# Designing a minibinder against a MoaD/ThiS family protein

The target is a MoaD/ThiS family protein from unclassified Gammaproteobacteria.

Target sequence: MATVVLSGELERLTGEPRVTIEAGTYQELVRNLSSRFPALNAGELQDMAIAIDGMIIQEPAFTEPVGPDAEVHFLQRIEGG

Starting binder sequence: MAVLRFLIRVVRRYADHAQDYAQYFYVTFRRYFPRDRRLGERFLASLRGASPRRIARKLIRFIRRNRHFLRDRRFARALRRIFRELAASH

This is the structural model for those sequences.
Amino acid sequence: MATVVLSGELERLTGEPRVTIEAGTYQELVRNLSSRFPALNAGELQDMAIAIDGMIIQEPAFTEPVGPDAEVHFLQRIEGG
Amino acid sequence: MAVLRFLIRVVRRYADHAQDYAQYFYVTFRRYFPRDRRLGERFLASLRGASPRRIARKLIRFIRRNRHFLRDRRFARALRRIFRELAASH
Repeated sequence: MATVVLSGELERLTGEPRVTIEAGTYQELVRNLSSRFPALNAGELQDMAIAIDGMIIQEPAFTEPVGPDAEVHFLQRIEGG
Repeated sequence: MAVLRFLIRVVRRYADHAQDYAQYFYVTFRRYFPRDRRLGERFLASLRGASPRRIARKLIRFIRRNRHFLRDRRFARALRRIFRELAASH
């Protein structure tokens, strides 16, 4: 079970600052998170960077492994000049 | 404090990579101070669209204004390690 830390809009949409989600890959994480919380759009989640156990991946592959007991954050990507 | 000076020096030196330092700072801050998450969220949101140089300035200012969090030795140690690892990766 991965622990997903929800911040900002994601916390507002779900009402929860953190949740646990069954997932072995990034694809499963997004699918199961958006299935559990219909207010979370899978496409919008996929547009975000992700932190898995403190390692930030700006554009995760669908096959990116999510370990058991992983701590996951979704982050807005920063665009600038 | 030595950690404060180190963190600021690294961000200044590697300002072109400031978005990475800001994101890693935020994730680490969120982990150690979940009760203060709004502060971290506002900080990260303030960086949207900013140039790397402007991100560096905002990050340095945030670290200085909120230096009291560095009194938590686990947080300070985690940030030092992360910033050192990032610096080595450039």

All structures and outcomes are computed rather than measured, with each effect judged by comparing predicted interfaces.

## Helices 2 and 3 and the surrounding surface

What does Y26F do to the starting binder, whose helix 2 residue Y26 hydrogen-bonds to target S7 and rests against target L75?

Predicted affinity decreases. F26 keeps the L75 contact but has no hydroxyl for S7, which probably explains the drop. Binder R30 also loses its hydrogen bond to the backbone of target P17.

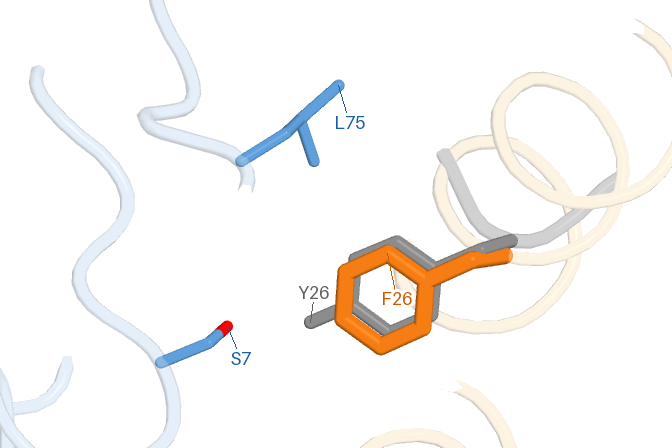
Y26F beside target S7 and L75, with the old side chain gray, the new one orange and target residues blue. Throughout, dashed lines are the polar contacts of just the one model drawn; some don't hold up in repeat predictions, and the text doesn't count them.

Binder V27 sits against target A51, H73 and L75, while binder loop residue G49 grazes target E79. How does V27T with G49N fare?

This candidate ranks far lower than the parent sequence and adopts a different pose. T27 retains valine's partners and adds target I56, while N49 has no stable contact. A hydroxyl may suit this largely nonpolar patch poorly, or the loop may need glycine's flexibility.

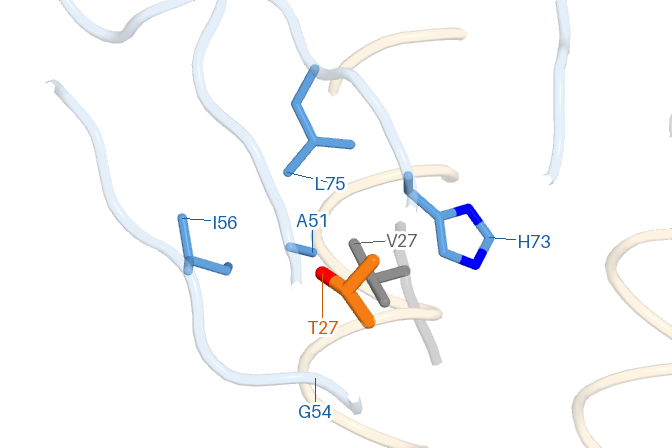
V27T among target A51, G54, I56, H73 and L75.

What follows from D20T and R38A, given that binder D20 only brushes target Q58 and R38, on helix 3, forms a salt bridge with target E11?

The pair ranks lower. T20 still brushes Q58, but A38 loses the bridge, and binder V27 and R30 shed some contacts. The missing charge pair is a plausible cause, although neither mutation is tested alone.

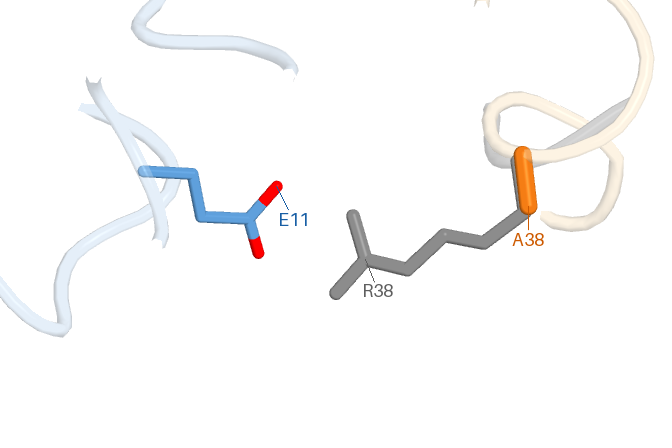
R38A near target E11.

Binder R31 lightly touches target E71. Binder E41 lies against target S7 and hydrogen-bonds to the G8 backbone, near the like-charged target E11. What is the effect of R31K with E41D?

Predicted affinity decreases even though both charges are conserved. K31 has no steady partner, D41 keeps the G8 bond, and binder R30 loses contact with target V5, P17 and H73. Side-chain length and shape may therefore matter beyond charge.

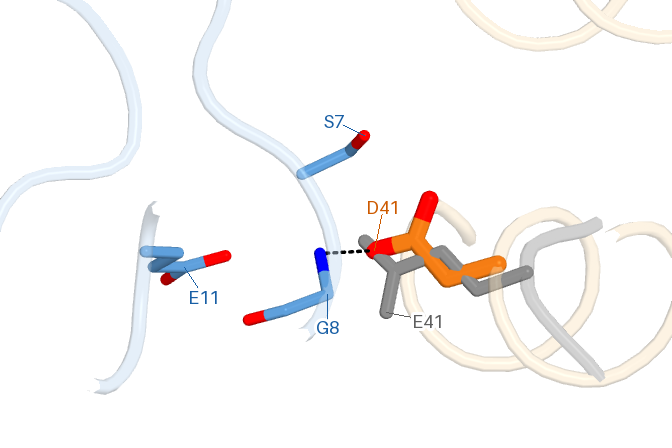
E41D beside target S7, G8 and E11.

What if R31E alone reverses the charge that skims target E71?

The ranking is about the same. E31 now lies close to the negative E71 at no evident cost, which suggests that position 31 contributes little in this parent sequence. The mutation is not kept.

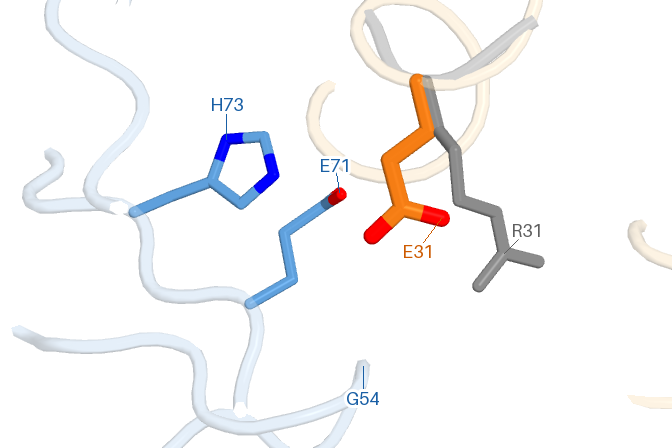
R31E with target G54, E71 and H73.

Binder Q19 leans on target I78, and binder loop residue S51 grazes target G80 and G81. Where does Q19N with S51F rank?

It ranks far lower, and the binder cannot be placed reliably on the target. With no trustworthy contacts, this candidate cannot distinguish the shorter amide from the bulky new ring as the cause.

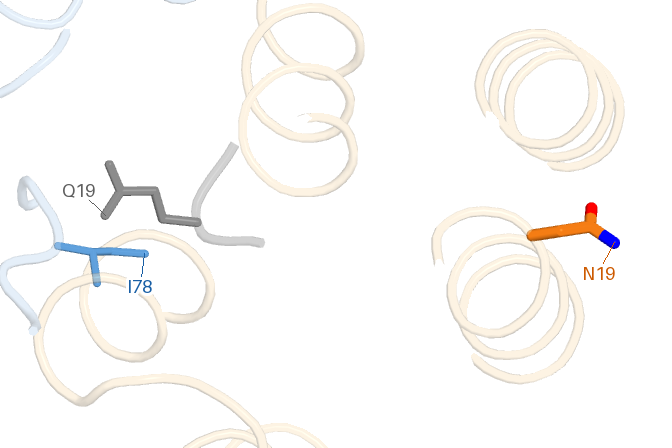
Q19N near target I78, with the variant laid onto the earlier design's pose.

How does Y26I compare with the tyrosine that meets target S7 and L75?

Predicted affinity decreases sharply, and no dependable pose emerges. Phenylalanine costs less here, so the aromatic ring probably matters in addition to the hydroxyl. The short, branched isoleucine supplies neither.

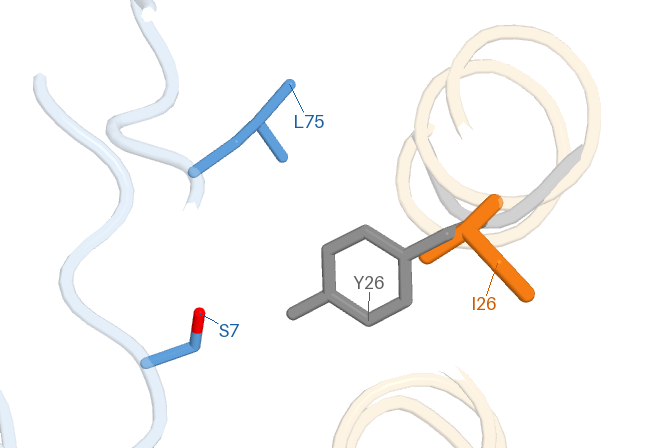
Y26I beside target S7 and L75.

Binder R37 lies against target E11 and forms a salt bridge with it. What happens when R37P accompanies Y26F, at the contact with target S7 and L75?

The candidate ranks far lower, and its placement is uncertain. Y26F alone is milder, so R37P probably adds to the loss. Proline removes the positive charge and may distort helix 3.

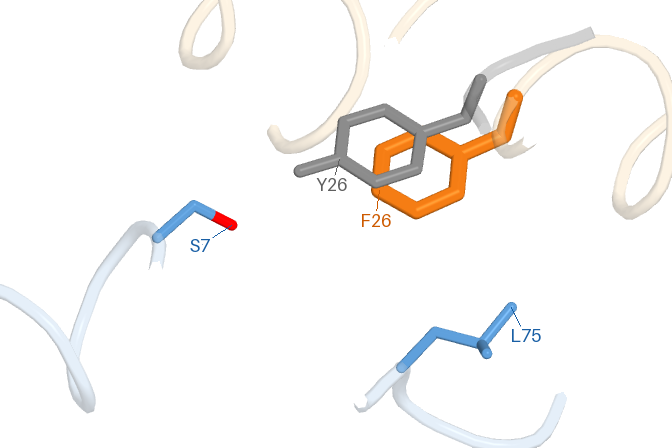
Y26F with target S7 and L75.

Binder E41 touches target S7 and bonds to the G8 backbone, while P52 on helix 4 rests against target G81. What do E41I and P52K do together?

They bring a large decrease in predicted affinity. I41 keeps only the S7 contact, K52 has no stable partner, and binder R38 loses its bridge to target E11. Any relief from removing a negative charge near E11 seems to be outweighed, though the two mutations' effects cannot be separated.

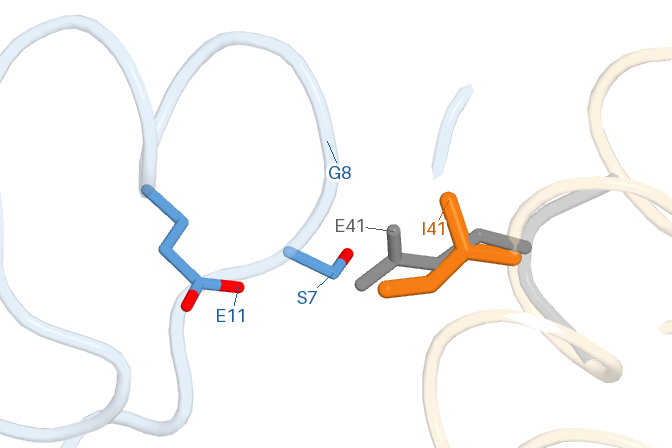
E41I near target S7, G8 and E11.

Does A88R matter, at a helix 5 position with no steady target contact?

Predicted affinity is essentially unchanged. R88 finds no partner either, which probably explains the tolerance. Binder R30 loses its bond to target P17, suggesting that this bond is dispensable. The starting design remains the parent sequence.

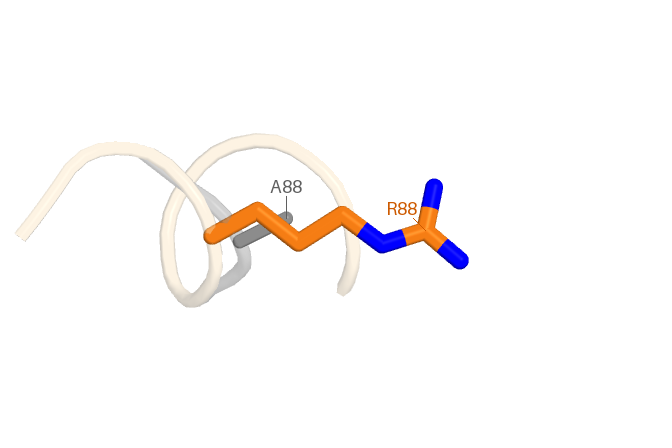
A88R, with no target residue close enough to be drawn.

## Helix 2 along the target's strands and loops

Binder Q23 hydrogen-bonds to target Q58 and touches I78, whereas E85 on helix 5 has no stable contact. How does Q23E with E85R fare?

It ranks higher and becomes the parent sequence. E23 keeps glutamine's contacts, R85 brushes target M55, and binder L44 now meets target I78. A carboxylate may accept the Q58 hydrogen bond more strongly, and R85 may suit the acidic target, but neither mutation can be credited alone.

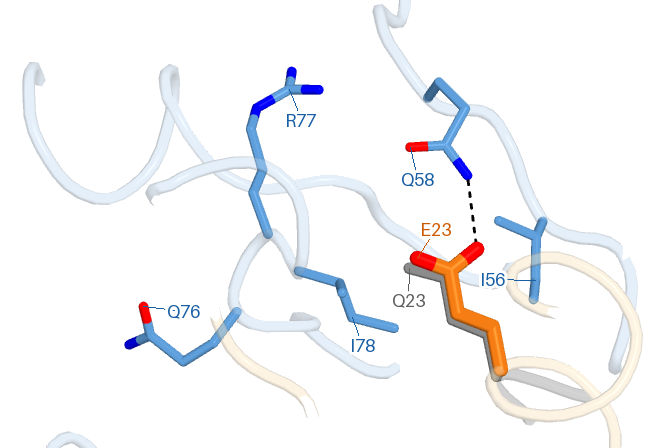
Q23E among target I56, Q58, Q76, R77 and I78.

What does R30L do, where the binder's arginine lies against target V5 and H73 and bonds to the P17 backbone?

Predicted affinity increases, and L30 is carried forward. Leucine keeps only the H73 contact, but its neighbours gain: binder E23 reaches target L75, V27 reaches target G54, and R31 bonds to the backbone of target D53. A smaller, nonpolar side chain may let helix 2 settle more snugly against the strands.

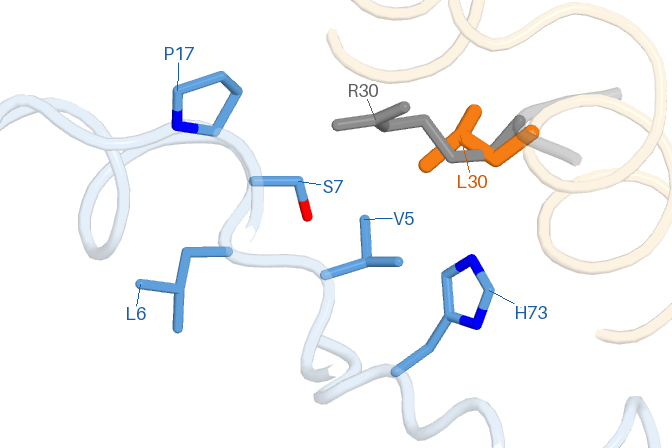
R30L with target V5, L6, S7, P17 and H73.

Binder Y24 covers target M55 and I56 and hydrogen-bonds to the I56 backbone, while binder loop residue R48 bonds to the backbone of target G81. What comes of Y24H with R48T?

The candidate ranks far below the parent sequence. H24 touches I56 without the hydrogen bond, and T48 merely grazes target I78. Losing either backbone bond could account for the decline.

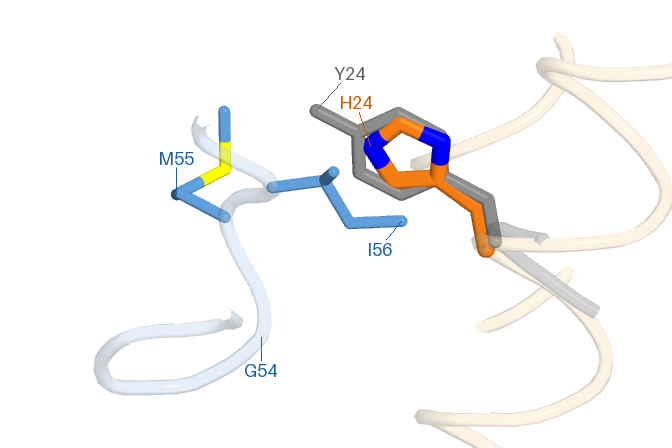
Y24H beside target G54, M55 and I56.

What about Y24L alone, replacing the same tyrosine at target M55 and I56?

Predicted affinity decreases steeply and the pose shifts. L24 makes only glancing contact with target I56, L75 and I78, and binder Y26 loses its bond to target S7. Hydrophobicity alone appears insufficient, and tyrosine's reach and hydroxyl probably help hold the helix in position.

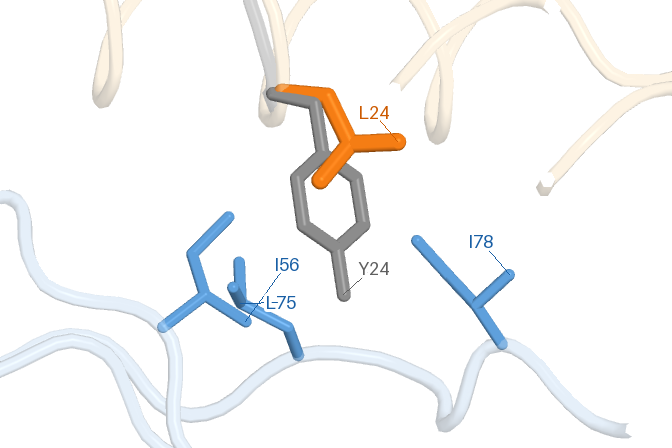
Y24L near target I56, L75 and I78, with the old binder laid onto the new pose.

Binder R31 now bonds to the backbone of target D53, touches G54 and H73, and forms a salt bridge with E71. How does R31N fare alongside R48F, which replaces the arginine bonded to target G81?

The pair ranks far lower, in a different pose. N31 retains only G54, and F48 lies against target E11. Position 31 may matter more now than when it tolerated glutamate, but R48F could equally be responsible.

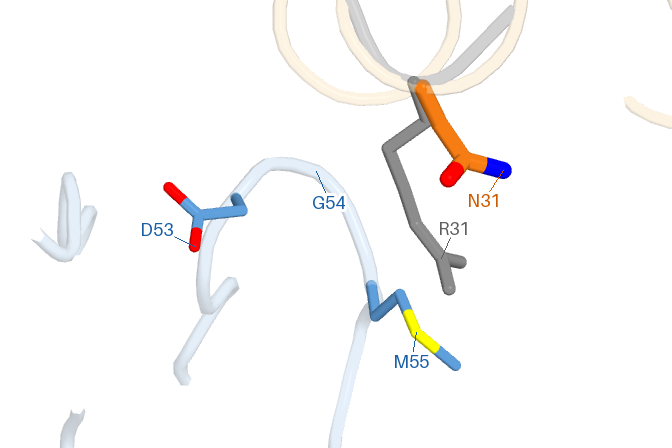
R31N near target D53, G54 and M55, with the old binder laid onto the new pose.

What does Q19N do by itself, shortening a binder side chain that rests on target I78?

The ranking hardly moves, and the parent sequence keeps Q19. N19 only skims target I78 and E79, so close packing here seems optional. This points to S51F as the likelier problem in the earlier pairing, although the parent sequence has since changed.

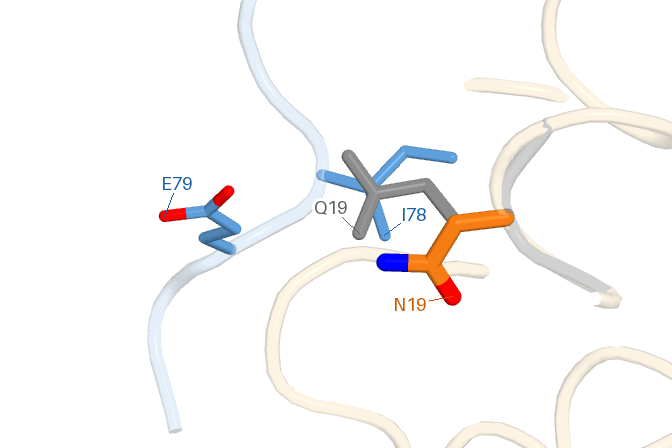
Q19N beside target I78 and E79.

## Helix 3 and target E11

Binder L30 touches target H73, while binder R37 forms a salt bridge with target E11 and rests on P17. What results from L30E with R37Y?

A large decrease in predicted affinity follows. E30 scarcely reaches target V5 and H73, and Y37 meets E11 with a hydrogen bond in place of the salt bridge. Poorer packing at position 30 and the lost charge pair may both contribute.

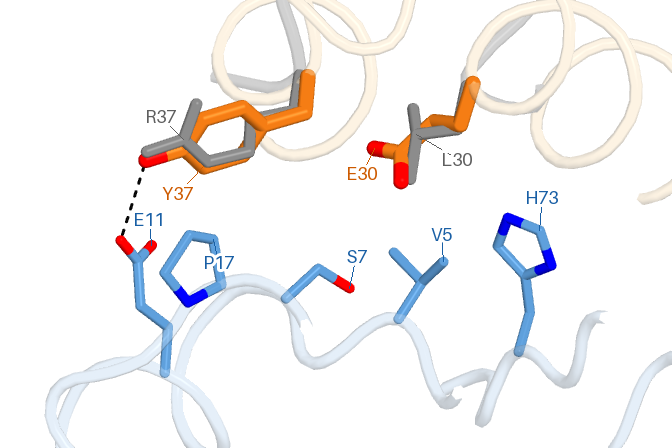
R37Y and L30E with target V5, S7, E11, P17 and H73.

How does R38P affect the binder, whose R38 also pairs with target E11?

It ranks far lower, and P38 has no stable target contact. The earlier candidate carrying R38A loses the same bridge at a smaller cost, so proline probably disturbs helix 3 as well, though the two backgrounds differ.

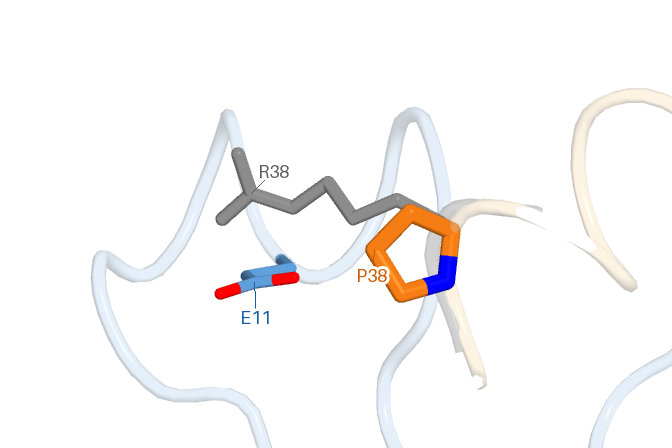
R38P near target E11.

## The interface as a whole

The best design carries Q23E, R30L and E85R. It ranks far higher than the start, and its interface is predicted with confidence.

Final binder sequence: MAVLRFLIRVVRRYADHAQDYAEYFYVTFLRYFPRDRRLGERFLASLRGASPRRIARKLIRFIRRNRHFLRDRRFARALRRIFRRLAASH

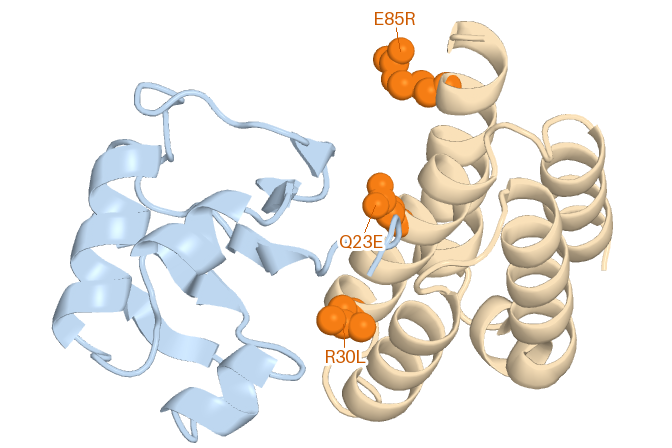
The final complex, with the target pale blue, the binder pale orange and side chains that differ from the start as orange spheres.

The predictions favor a binder whose helix 2 carries tyrosines at 24 and 26, combining ring packing with hydrogen bonds to the target's I56 backbone and S7, respectively. Nonpolar V27 and L30 suit the strand surface around target H73. In the best design, binder E23 bonds to target Q58, and binder R31 reaches target D53 and E71.

On helix 3, the favored arrangement has arginines at 37 and 38 facing target E11, and a glutamate at 41 bonded to the backbone of target G8. Binder L44, L47, R48 and G49 hold the target's tail at I78 and G81, although their individual contributions are untested.

The predictions argue against replacing either tyrosine or putting proline into helix 3. Paired mutations suggest, less certainly, avoiding polar residues at 27, a negative charge at 30, a bulky ring at 51 and the loss of R48.